A binder for this site on a PadR family transcriptional regulator from Methylococcaceae had to reconcile two kinds of chemistry. The target's helices exposed valines and a tyrosine ring, suited to nonpolar packing, while right beside them lay scattered acidic groups and a loop rich in arginine and lysine. The problem was to cover the greasy part without stranding a charge away from water or a partner.

The target sequence was: MTKPTQQKLVTLGDLEKFILLAILNNRNYCYGVEIKNNIKERIDKDISVGALYTTLDRLENKGLVKAELGEATEERGGRAKKYFQVTALGQKTLYASLREVAQMQTNSKPIAI

The starting binder, a helical miniprotein of 72 residues, was: HMTNEEIIEKFYELIMKYYNSDDPKKRKLAKKYLEYYLLLKEESEDDDKKIREEAYEMLLEAYEELQEELEQ

In silico complex, binder last:
Amino acid sequence: MTKPTQQKLVTLGDLEKFILLAILNNRNYCYGVEIKNNIKERIDKDISVGALYTTLDRLENKGLVKAELGEATEERGGRAKKYFQVTALGQKTLYASLREVAQMQTNSKPIAI
Amino acid sequence: HMTNEEIIEKFYELIMKYYNSDDPKKRKLAKKYLEYYLLLKEESEDDDKKIREEAYEMLLEAYEELQEELEQ
């Protein structure tokens, strides 16, 4: 068994939701730079580098994100670049969280923008 | 203003200054930011110019973040 104790409540913070969405917006396969850029482009938030990677670590520890090594650049002998993907569990968790937000807004009249 | 080469050099020097620190908080920070440095350094060598430039901006940001956290 992978986990003996089931969590009573799955809760995603705002930054966790933004990062999961940013990865999905980038074909579910992207660098950390692309995550940060997507969040800046979509909602004009400039998240710190530490917050980005600390939150990615938390998401990975929860099994919601996985990191993969891409192919190394052969000409430099350098390390392969690390790519991030949202797992199947991560997608289910994200969509459940987004549905909760939507249900809180259901039957509210829109505010003119 | 710092060149990209100076950013790489200064950030690594700062990390290594505290990597084996007797202060467990500073040692933990240095090890955490070494991981960020290594990831971003690989992205700074990407074939795409936009990725490289943004990676260097993030390297500078991470360097400044580490400096700030070490002062707390």

Nothing here was measured: the structures were predicted, and every outcome was inferred from them. In the starting model, binder helix 2 ran from the target's Tyr53 to its basic loop, and helix 3 crossed the target's Val33 and Val49. A script chose the mutations and applied them to the best design so far, the baseline, which changed only when a design improved on it.

The first design combined E35Y, Y36V and E42Y in helix 2. Binder Glu35 had no consistent partner, Tyr36 lay against the target's Gly50 and Tyr53, and Glu42 rested on its Arg79. The result was a large predicted loss. The binder could no longer be placed reliably, so there were no new contacts to read, though a short valine may have been a poor substitute for the ring at 36.

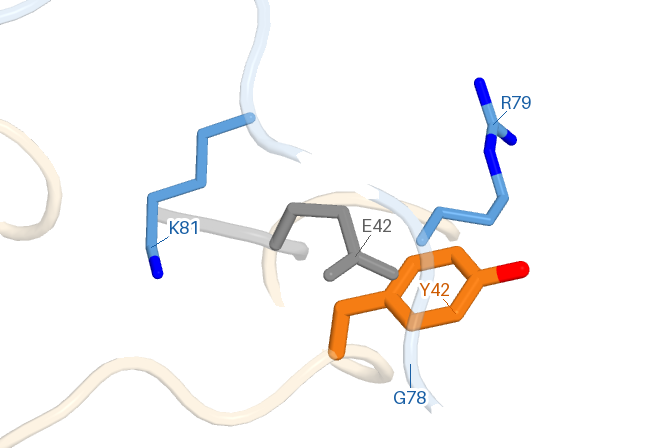
E42Y is overlaid on the earlier pose, with the old side chain gray, the new one orange, and target Gly78, Arg79 and Lys81 blue. Here and below, any dashes link polar atoms that lie close in one sampled model; only those that persist from model to model count as bonds in the text.

Y36M and E45P replaced that same ring and a helix 2 glutamate that formed a salt bridge with target Arg76. The calculation strongly disfavored the pair and gave no trustworthy complex. Proline removes both the charge and a backbone hydrogen bond donor, but its effect could not be separated from the loss of the tyrosine.

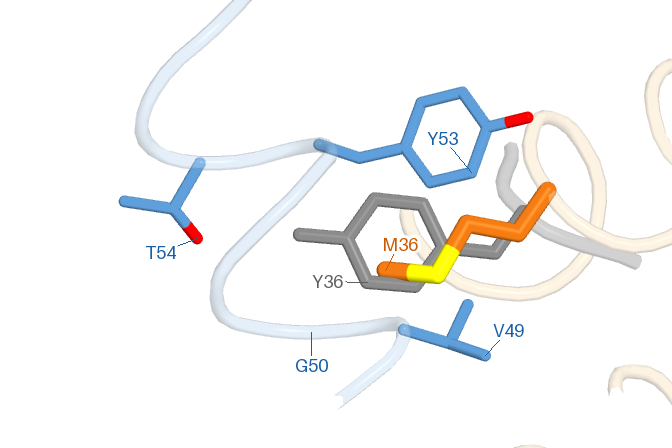
Y36M is shown beside target Val49, Gly50, Tyr53 and Thr54.

Y36W and E42A enlarged the ring over target Gly50 and Tyr53 and trimmed the side chain lying on target Arg79. This was predicted to be tolerated, with little net change. Binder Trp36 kept the tyrosine's packing partners, suggesting that another aromatic could do the job, while Ala42 only grazed the basic loop.

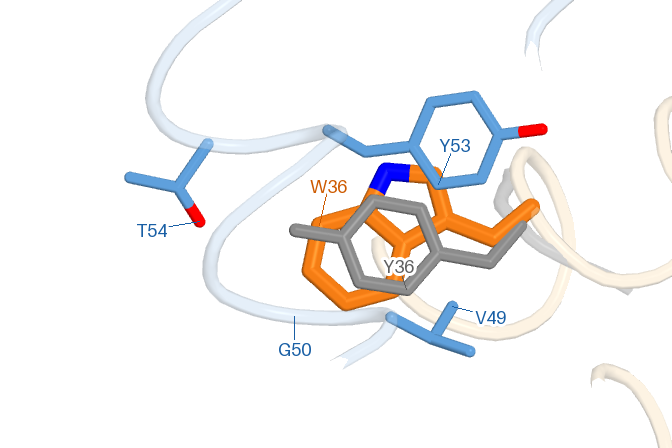
Y36W appears with target Val49, Gly50, Tyr53 and Thr54.

E42A came again with L39D, which replaced a helix 2 leucine lodged against target Tyr53 and Lys82. The pair gave a predicted gain and became the baseline. Binder Asp39 formed salt bridges with target Arg79 and Lys82, and Ala42 sat against Arg79 and Lys81. A carboxylate plausibly suited this basic corner better than leucine, although neither mutation was tested alone.

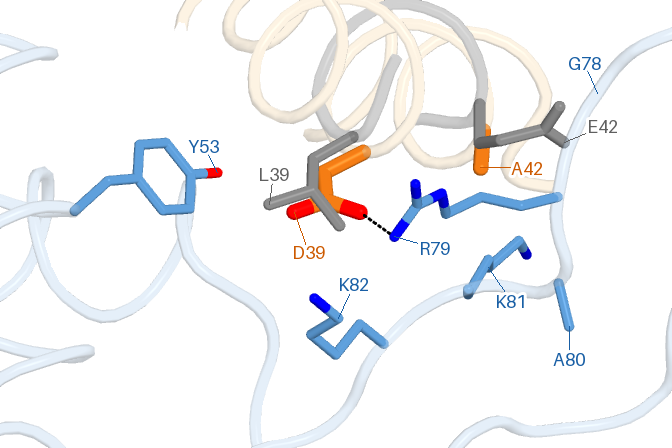
L39D and E42A are drawn with target Tyr53 and the stretch from Gly78 to Lys82.

D39E then added one methylene to the aspartate bridging target Arg79 and Lys82. It was predicted to be damaging. The glutamate lay along target Tyr53 and Lys82 and hydrogen bonded to the Lys82 backbone, but made neither salt bridge. With the charge unchanged, the likely difference was where the carboxylate ended up.

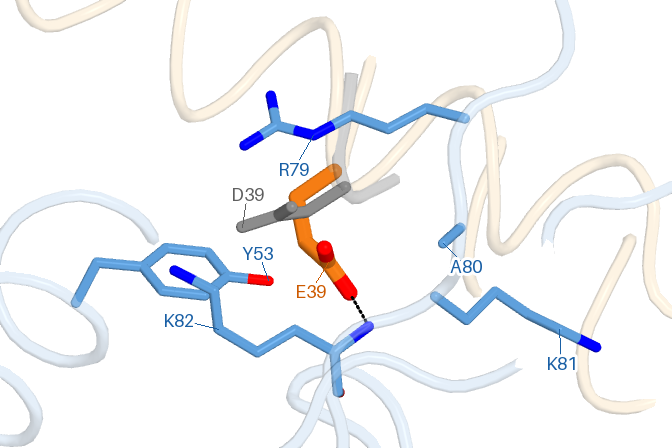
D39E is seen among target Tyr53, Arg79, Ala80, Lys81 and Lys82.

In helix 3, E54F and E65N changed two hydrogen bonding glutamates: binder Glu54 engaged target Asn37, and Glu65 the backbone of target Val49 and Gly50. A large predicted loss followed. The binder adopted a different pose, with Phe54 against target Val49, Leu52, Tyr53 and Phe84, and Asn65 just brushing Val33. The new hydrophobic cluster apparently did not make up for the arrangement it displaced.

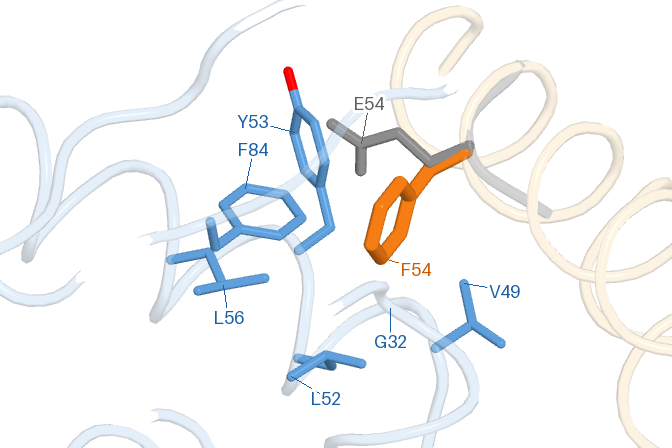
E54F is shown with the old binder superposed on the new pose, near target Val49, Leu52, Tyr53 and Phe84.

The next design carried E35R, E43L and E64K. In the baseline, binder Glu35 paired with target Arg79, and Glu43, further along helix 2, lay on target Tyr31 and Val33 while hydrogen bonding to the Gly32 and Val33 backbone. Glu64, in helix 3, had no regular partner. The calculation favored this design, and all three mutations were carried forward.

Binder Arg35 now formed a salt bridge with target Asp57, Leu43 covered target Tyr31, Val33 and Lys81, and Lys64 stayed free. Binder Asp39 gave up its salt bridges for packing and a hydrogen bond with target Tyr53, so those bridges were evidently dispensable here. The new ion pair and the removal of a charge from a nonpolar patch were both plausible contributors.

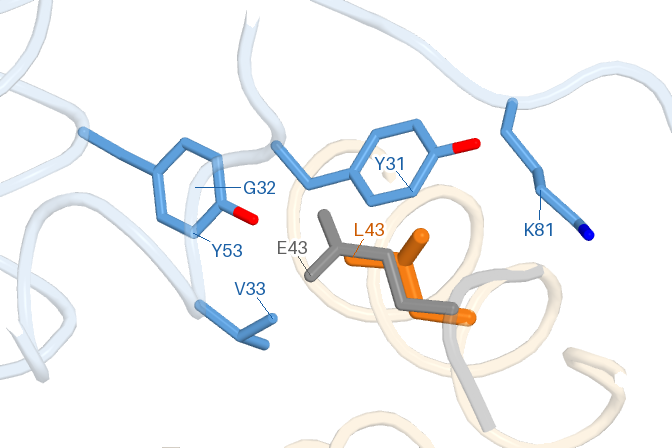
E43L is drawn with target Tyr31, Gly32, Val33, Tyr53 and Lys81.

E54G removed the helix 3 side chain that rested on target Asn37. It was predicted to be advantageous and joined the baseline. Gly54 made only glancing contact with target Val33, while binder Ile51 and Glu61 lost their packing on Val33 and Val49 respectively. These contacts did not explain the gain, and glycine usually destabilizes a helix. Perhaps the glutamate had been costly to accommodate so near the target.

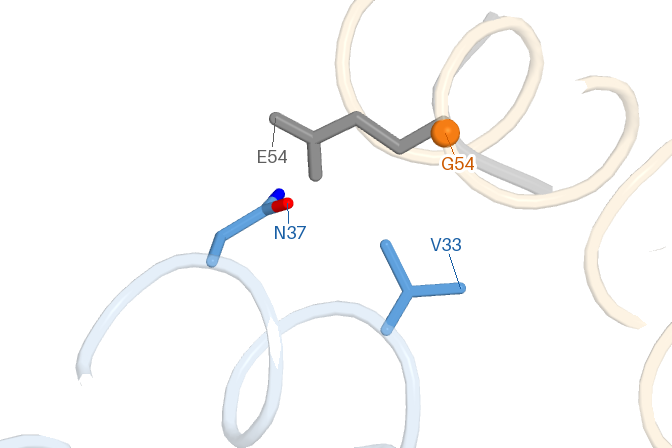
E54G appears opposite target Val33 and Asn37.

D39K, E45Y and I51Y altered the aspartate bonded to target Tyr53, the glutamate now paired with target Arg79, and a helix 3 isoleucine lying on target Glu34. Together they were predicted to be severely damaging, and no dependable pose emerged. Removing two acids and adding a lysine beside the basic loop probably worsened the electrostatics, though the bulkier residue at 51 may also have mattered.

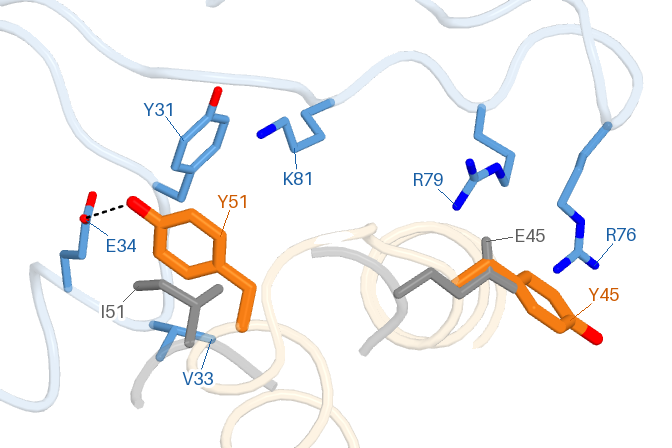
I51Y and E45Y are shown with target Tyr31, Val33, Glu34, Arg76, Arg79 and Lys81.

D47N neutralized an aspartate in the loop between binder helices 2 and 3, where it paired with target Arg76. The calculation was essentially indifferent. Asn47 found no lasting partner, which suggested that this peripheral salt bridge had been worth little, as is common for ion pairs surrounded by water.

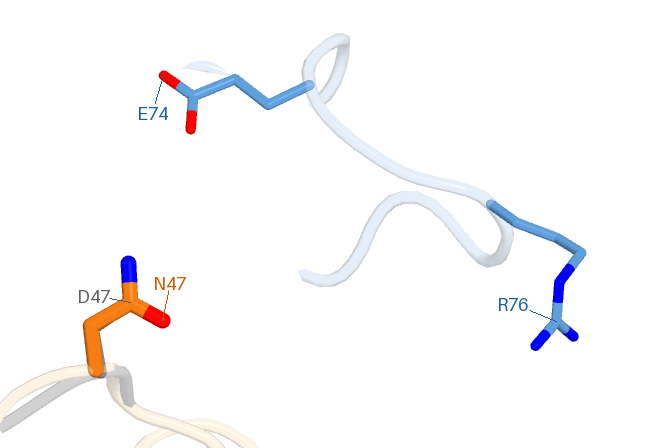
D47N is seen near target Glu74 and Arg76.

Y36W, G54F and E61R came together. Binder Tyr36 lay on target Tyr53 and hydrogen bonded to Thr54, Gly54 skimmed target Val33, and Glu61 in helix 3 paired with target Lys36 while sitting close to the target's acidic Asp46. This design was strongly disfavored by the calculation, which could not settle on a binding mode. Since tryptophan had been tolerated earlier, albeit in another background, crowding by Phe54 or repulsion between Arg61 and target Lys36 seemed likelier causes.

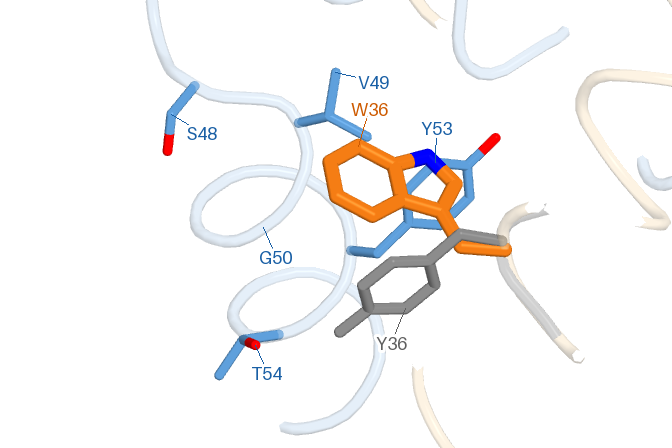
Y36W is overlaid on the earlier pose beside target Ser48, Val49, Gly50, Tyr53 and Thr54.

N20D, S21D and Y63R changed two binder loop residues and one in helix 3, none in sustained contact with the target. The predicted effect was neutral, and the baseline stood. The new side chains also stayed clear of the interface, presumably the reason they mattered so little. Elsewhere, binder Glu65 picked up target Ser48, and Asp47 released target Arg76.

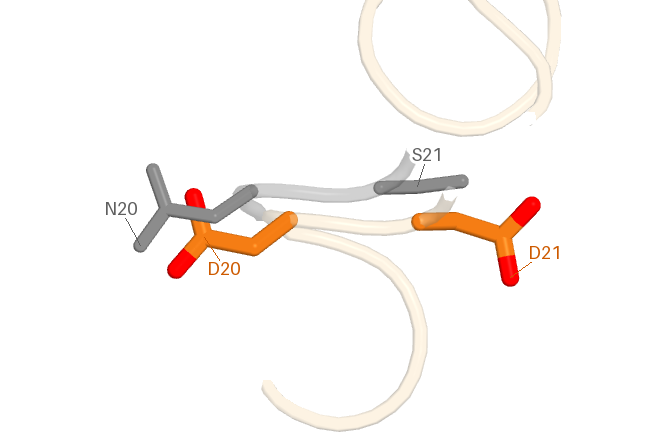
N20D and S21D are shown with no target residue near enough to draw.

A42S and E65L replaced the alanine at the fringe of the target's basic loop and the glutamate bonded to the backbone of target Val49 and Gly50. The predicted loss was large. Ser42 behaved much as alanine had, but Leu65 scarcely reached Gly50, and binder Ala62 came off Val49. A new bond from binder Glu61 to the Val49 backbone did not rescue the design. The loss of Glu65 was the likelier cause, since a carboxylate can cap the free backbone NH groups at the start of a helix and leucine cannot.

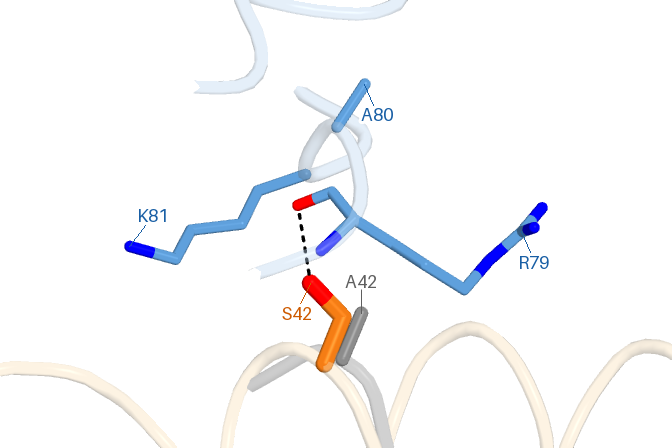
A42S is drawn beside target Arg79, Ala80 and Lys81.

D39E, A42K and E45W reworked helix 2, where binder Asp39 bonded to target Tyr53, Ala42 brushed the basic loop and Glu45 paired with target Arg79. The calculation disfavored the combination. Glu39 turned to target Lys82, Lys42 lay along Arg79 and bonded to the Ala80 backbone, and Trp45 hardly met Arg76. The Tyr53 hydrogen bond and Arg79 salt bridge were probably worth more than their replacements, in keeping with the earlier loss from D39E alone.

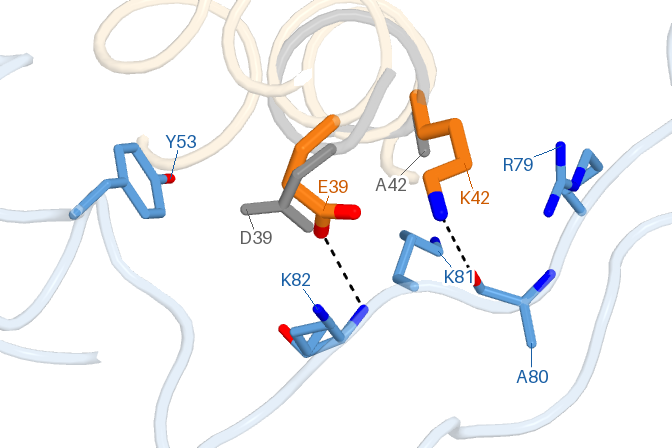
D39E and A42K appear with target Tyr53 and the stretch from Arg79 to Lys82.

L43Y put a ring in place of the leucine covering target Tyr31, Val33 and Lys81. It was predicted to be tolerated without benefit, so leucine stayed. Tyr43 kept those partners and hydrogen bonded to the backbone of target Gly32 and Lys82, and binder Asp39 regained its bridge to Lys82. However, binder Tyr36 lost target Thr54 and Leu40 lost target Tyr53, so the changes may have cancelled.

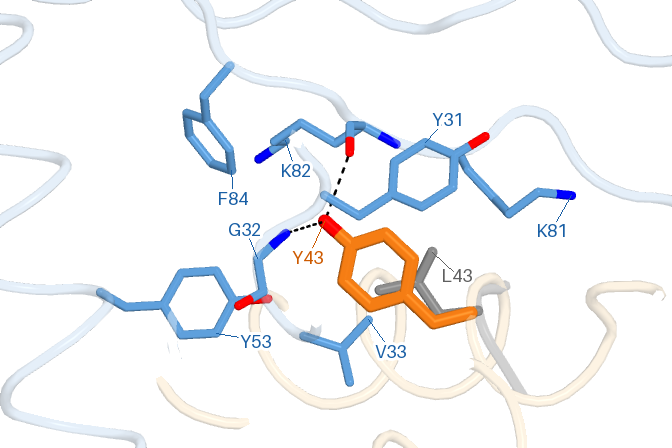
L43Y is seen among target Tyr31, Gly32, Val33, Lys81 and Lys82.

L40F, K41L and E45D all fell in helix 2, where Leu40 leaned on target Tyr53, Lys41 sat near the similarly charged target Arg79, and Glu45 paired with that arginine. This set was predicted to be highly damaging. Phe40 reached target Val49 as well as Tyr53, but Leu41 and Asp45 only grazed Arg79, and binder Asp39 left Tyr53 for Lys82. The larger ring may have disturbed its neighbors, and the shorter acid may have lacked the reach for a salt bridge.

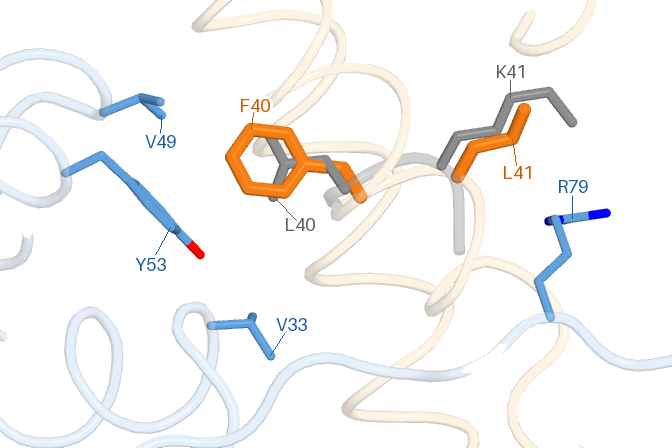
L40F and K41L are shown with target Val33, Val49, Tyr53 and Arg79.

D47P placed proline at the binder loop position that paired with target Arg76. Neither a gain nor a loss was predicted. Pro47 made only faint contact with target Lys81. As with asparagine, the salt bridge seemed expendable, and the loop apparently accommodated a more constrained backbone.

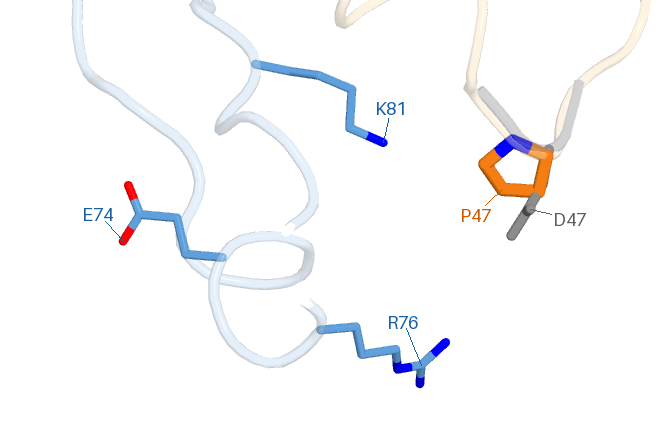
D47P is drawn near target Glu74, Arg76 and Lys81.

M58E replaced the helix 3 methionine nestled among target Val33, Lys36 and Val49. The calculation disfavored it heavily. Glu58 kept the same neighbors and even hydrogen bonded to target Tyr53, but binder Asp39 and Leu40 both lost their hold on that ring. The likely penalty was desolvating a carboxylate between two valines, compounded by the disruption around Tyr53.

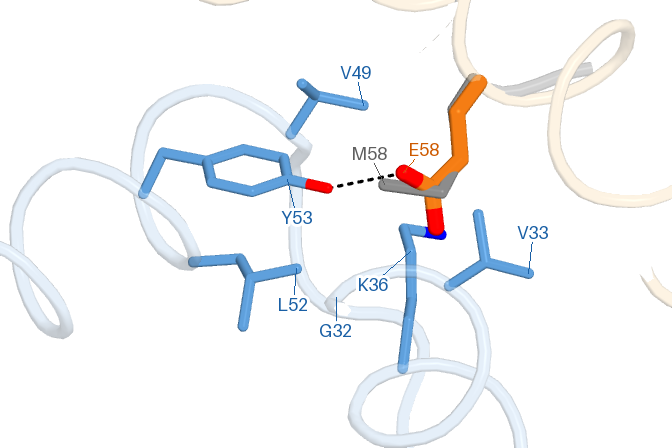
M58E appears among target Val33, Lys36, Val49, Leu52 and Tyr53.

Y33G and L40K changed a helix 2 tyrosine that just reached target Gly50 and the leucine resting on target Tyr53. They brought a large predicted loss, with no reliable placement of the binder. Glycine may have weakened the helix, and lysine would have put a charge into a nonpolar contact, but neither effect was isolated.

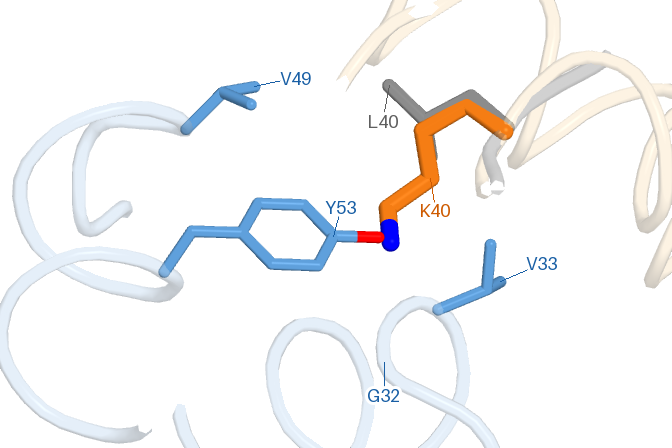
L40K is overlaid on the earlier pose beside target Gly32, Val33, Val49 and Tyr53.

The best design overall was therefore the baseline established by E54G, which also carried E35R, L39D, E42A, E43L and E64K. It represented a large predicted gain over the start, with a confidently modelled interface.

Its sequence was: HMTNEEIIEKFYELIMKYYNSDDPKKRKLAKKYLRYYLDLKALSEDDDKKIREGAYEMLLEAYKELQEELEQ

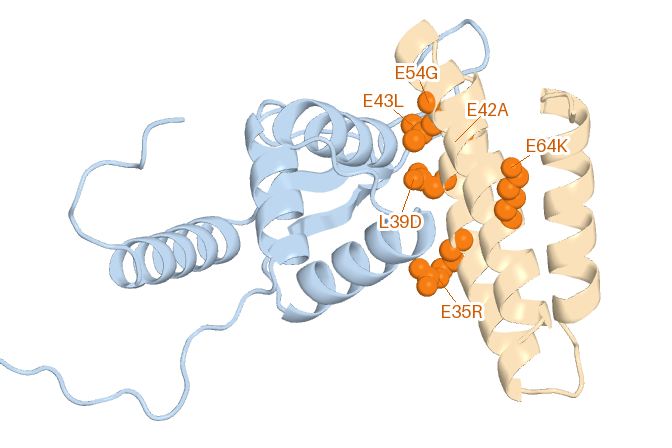
The whole final complex is shown with the target pale blue, the binder pale orange, and the side chains that differ from the start as orange spheres.

Taken together, the predictions favored a largely nonpolar cover over target Val33, Val49 and Tyr53. On the binder, that meant methionine at 58, an aromatic at 36, leucine at 40 and leucine or tyrosine at 43, with glycine preferred to glutamate at 54. Around this center they favored accurately placed polar groups: a short aspartate at 39 by target Tyr53, glutamate at 65 against the backbone of target Val49 and Gly50, and binder Arg35, Glu45 and Glu61 opposite target Asp57, Arg79 and Lys36 respectively. Binder position 47 and the positions tested away from the interface appeared permissive.

The clearest things to avoid, each disfavored as a single mutation, were a carboxylate at 58 and a longer acid at 39. Designs with several mutations argued less directly against lysine at 39 or 40, phenylalanine at 40 or 54, and giving up the ring at 36 or the glutamates at 45 and 65. In these calculations, charged side chains were generally favored at the rim of the site, and an extra hydrogen bond did not pay for placing one in the nonpolar center.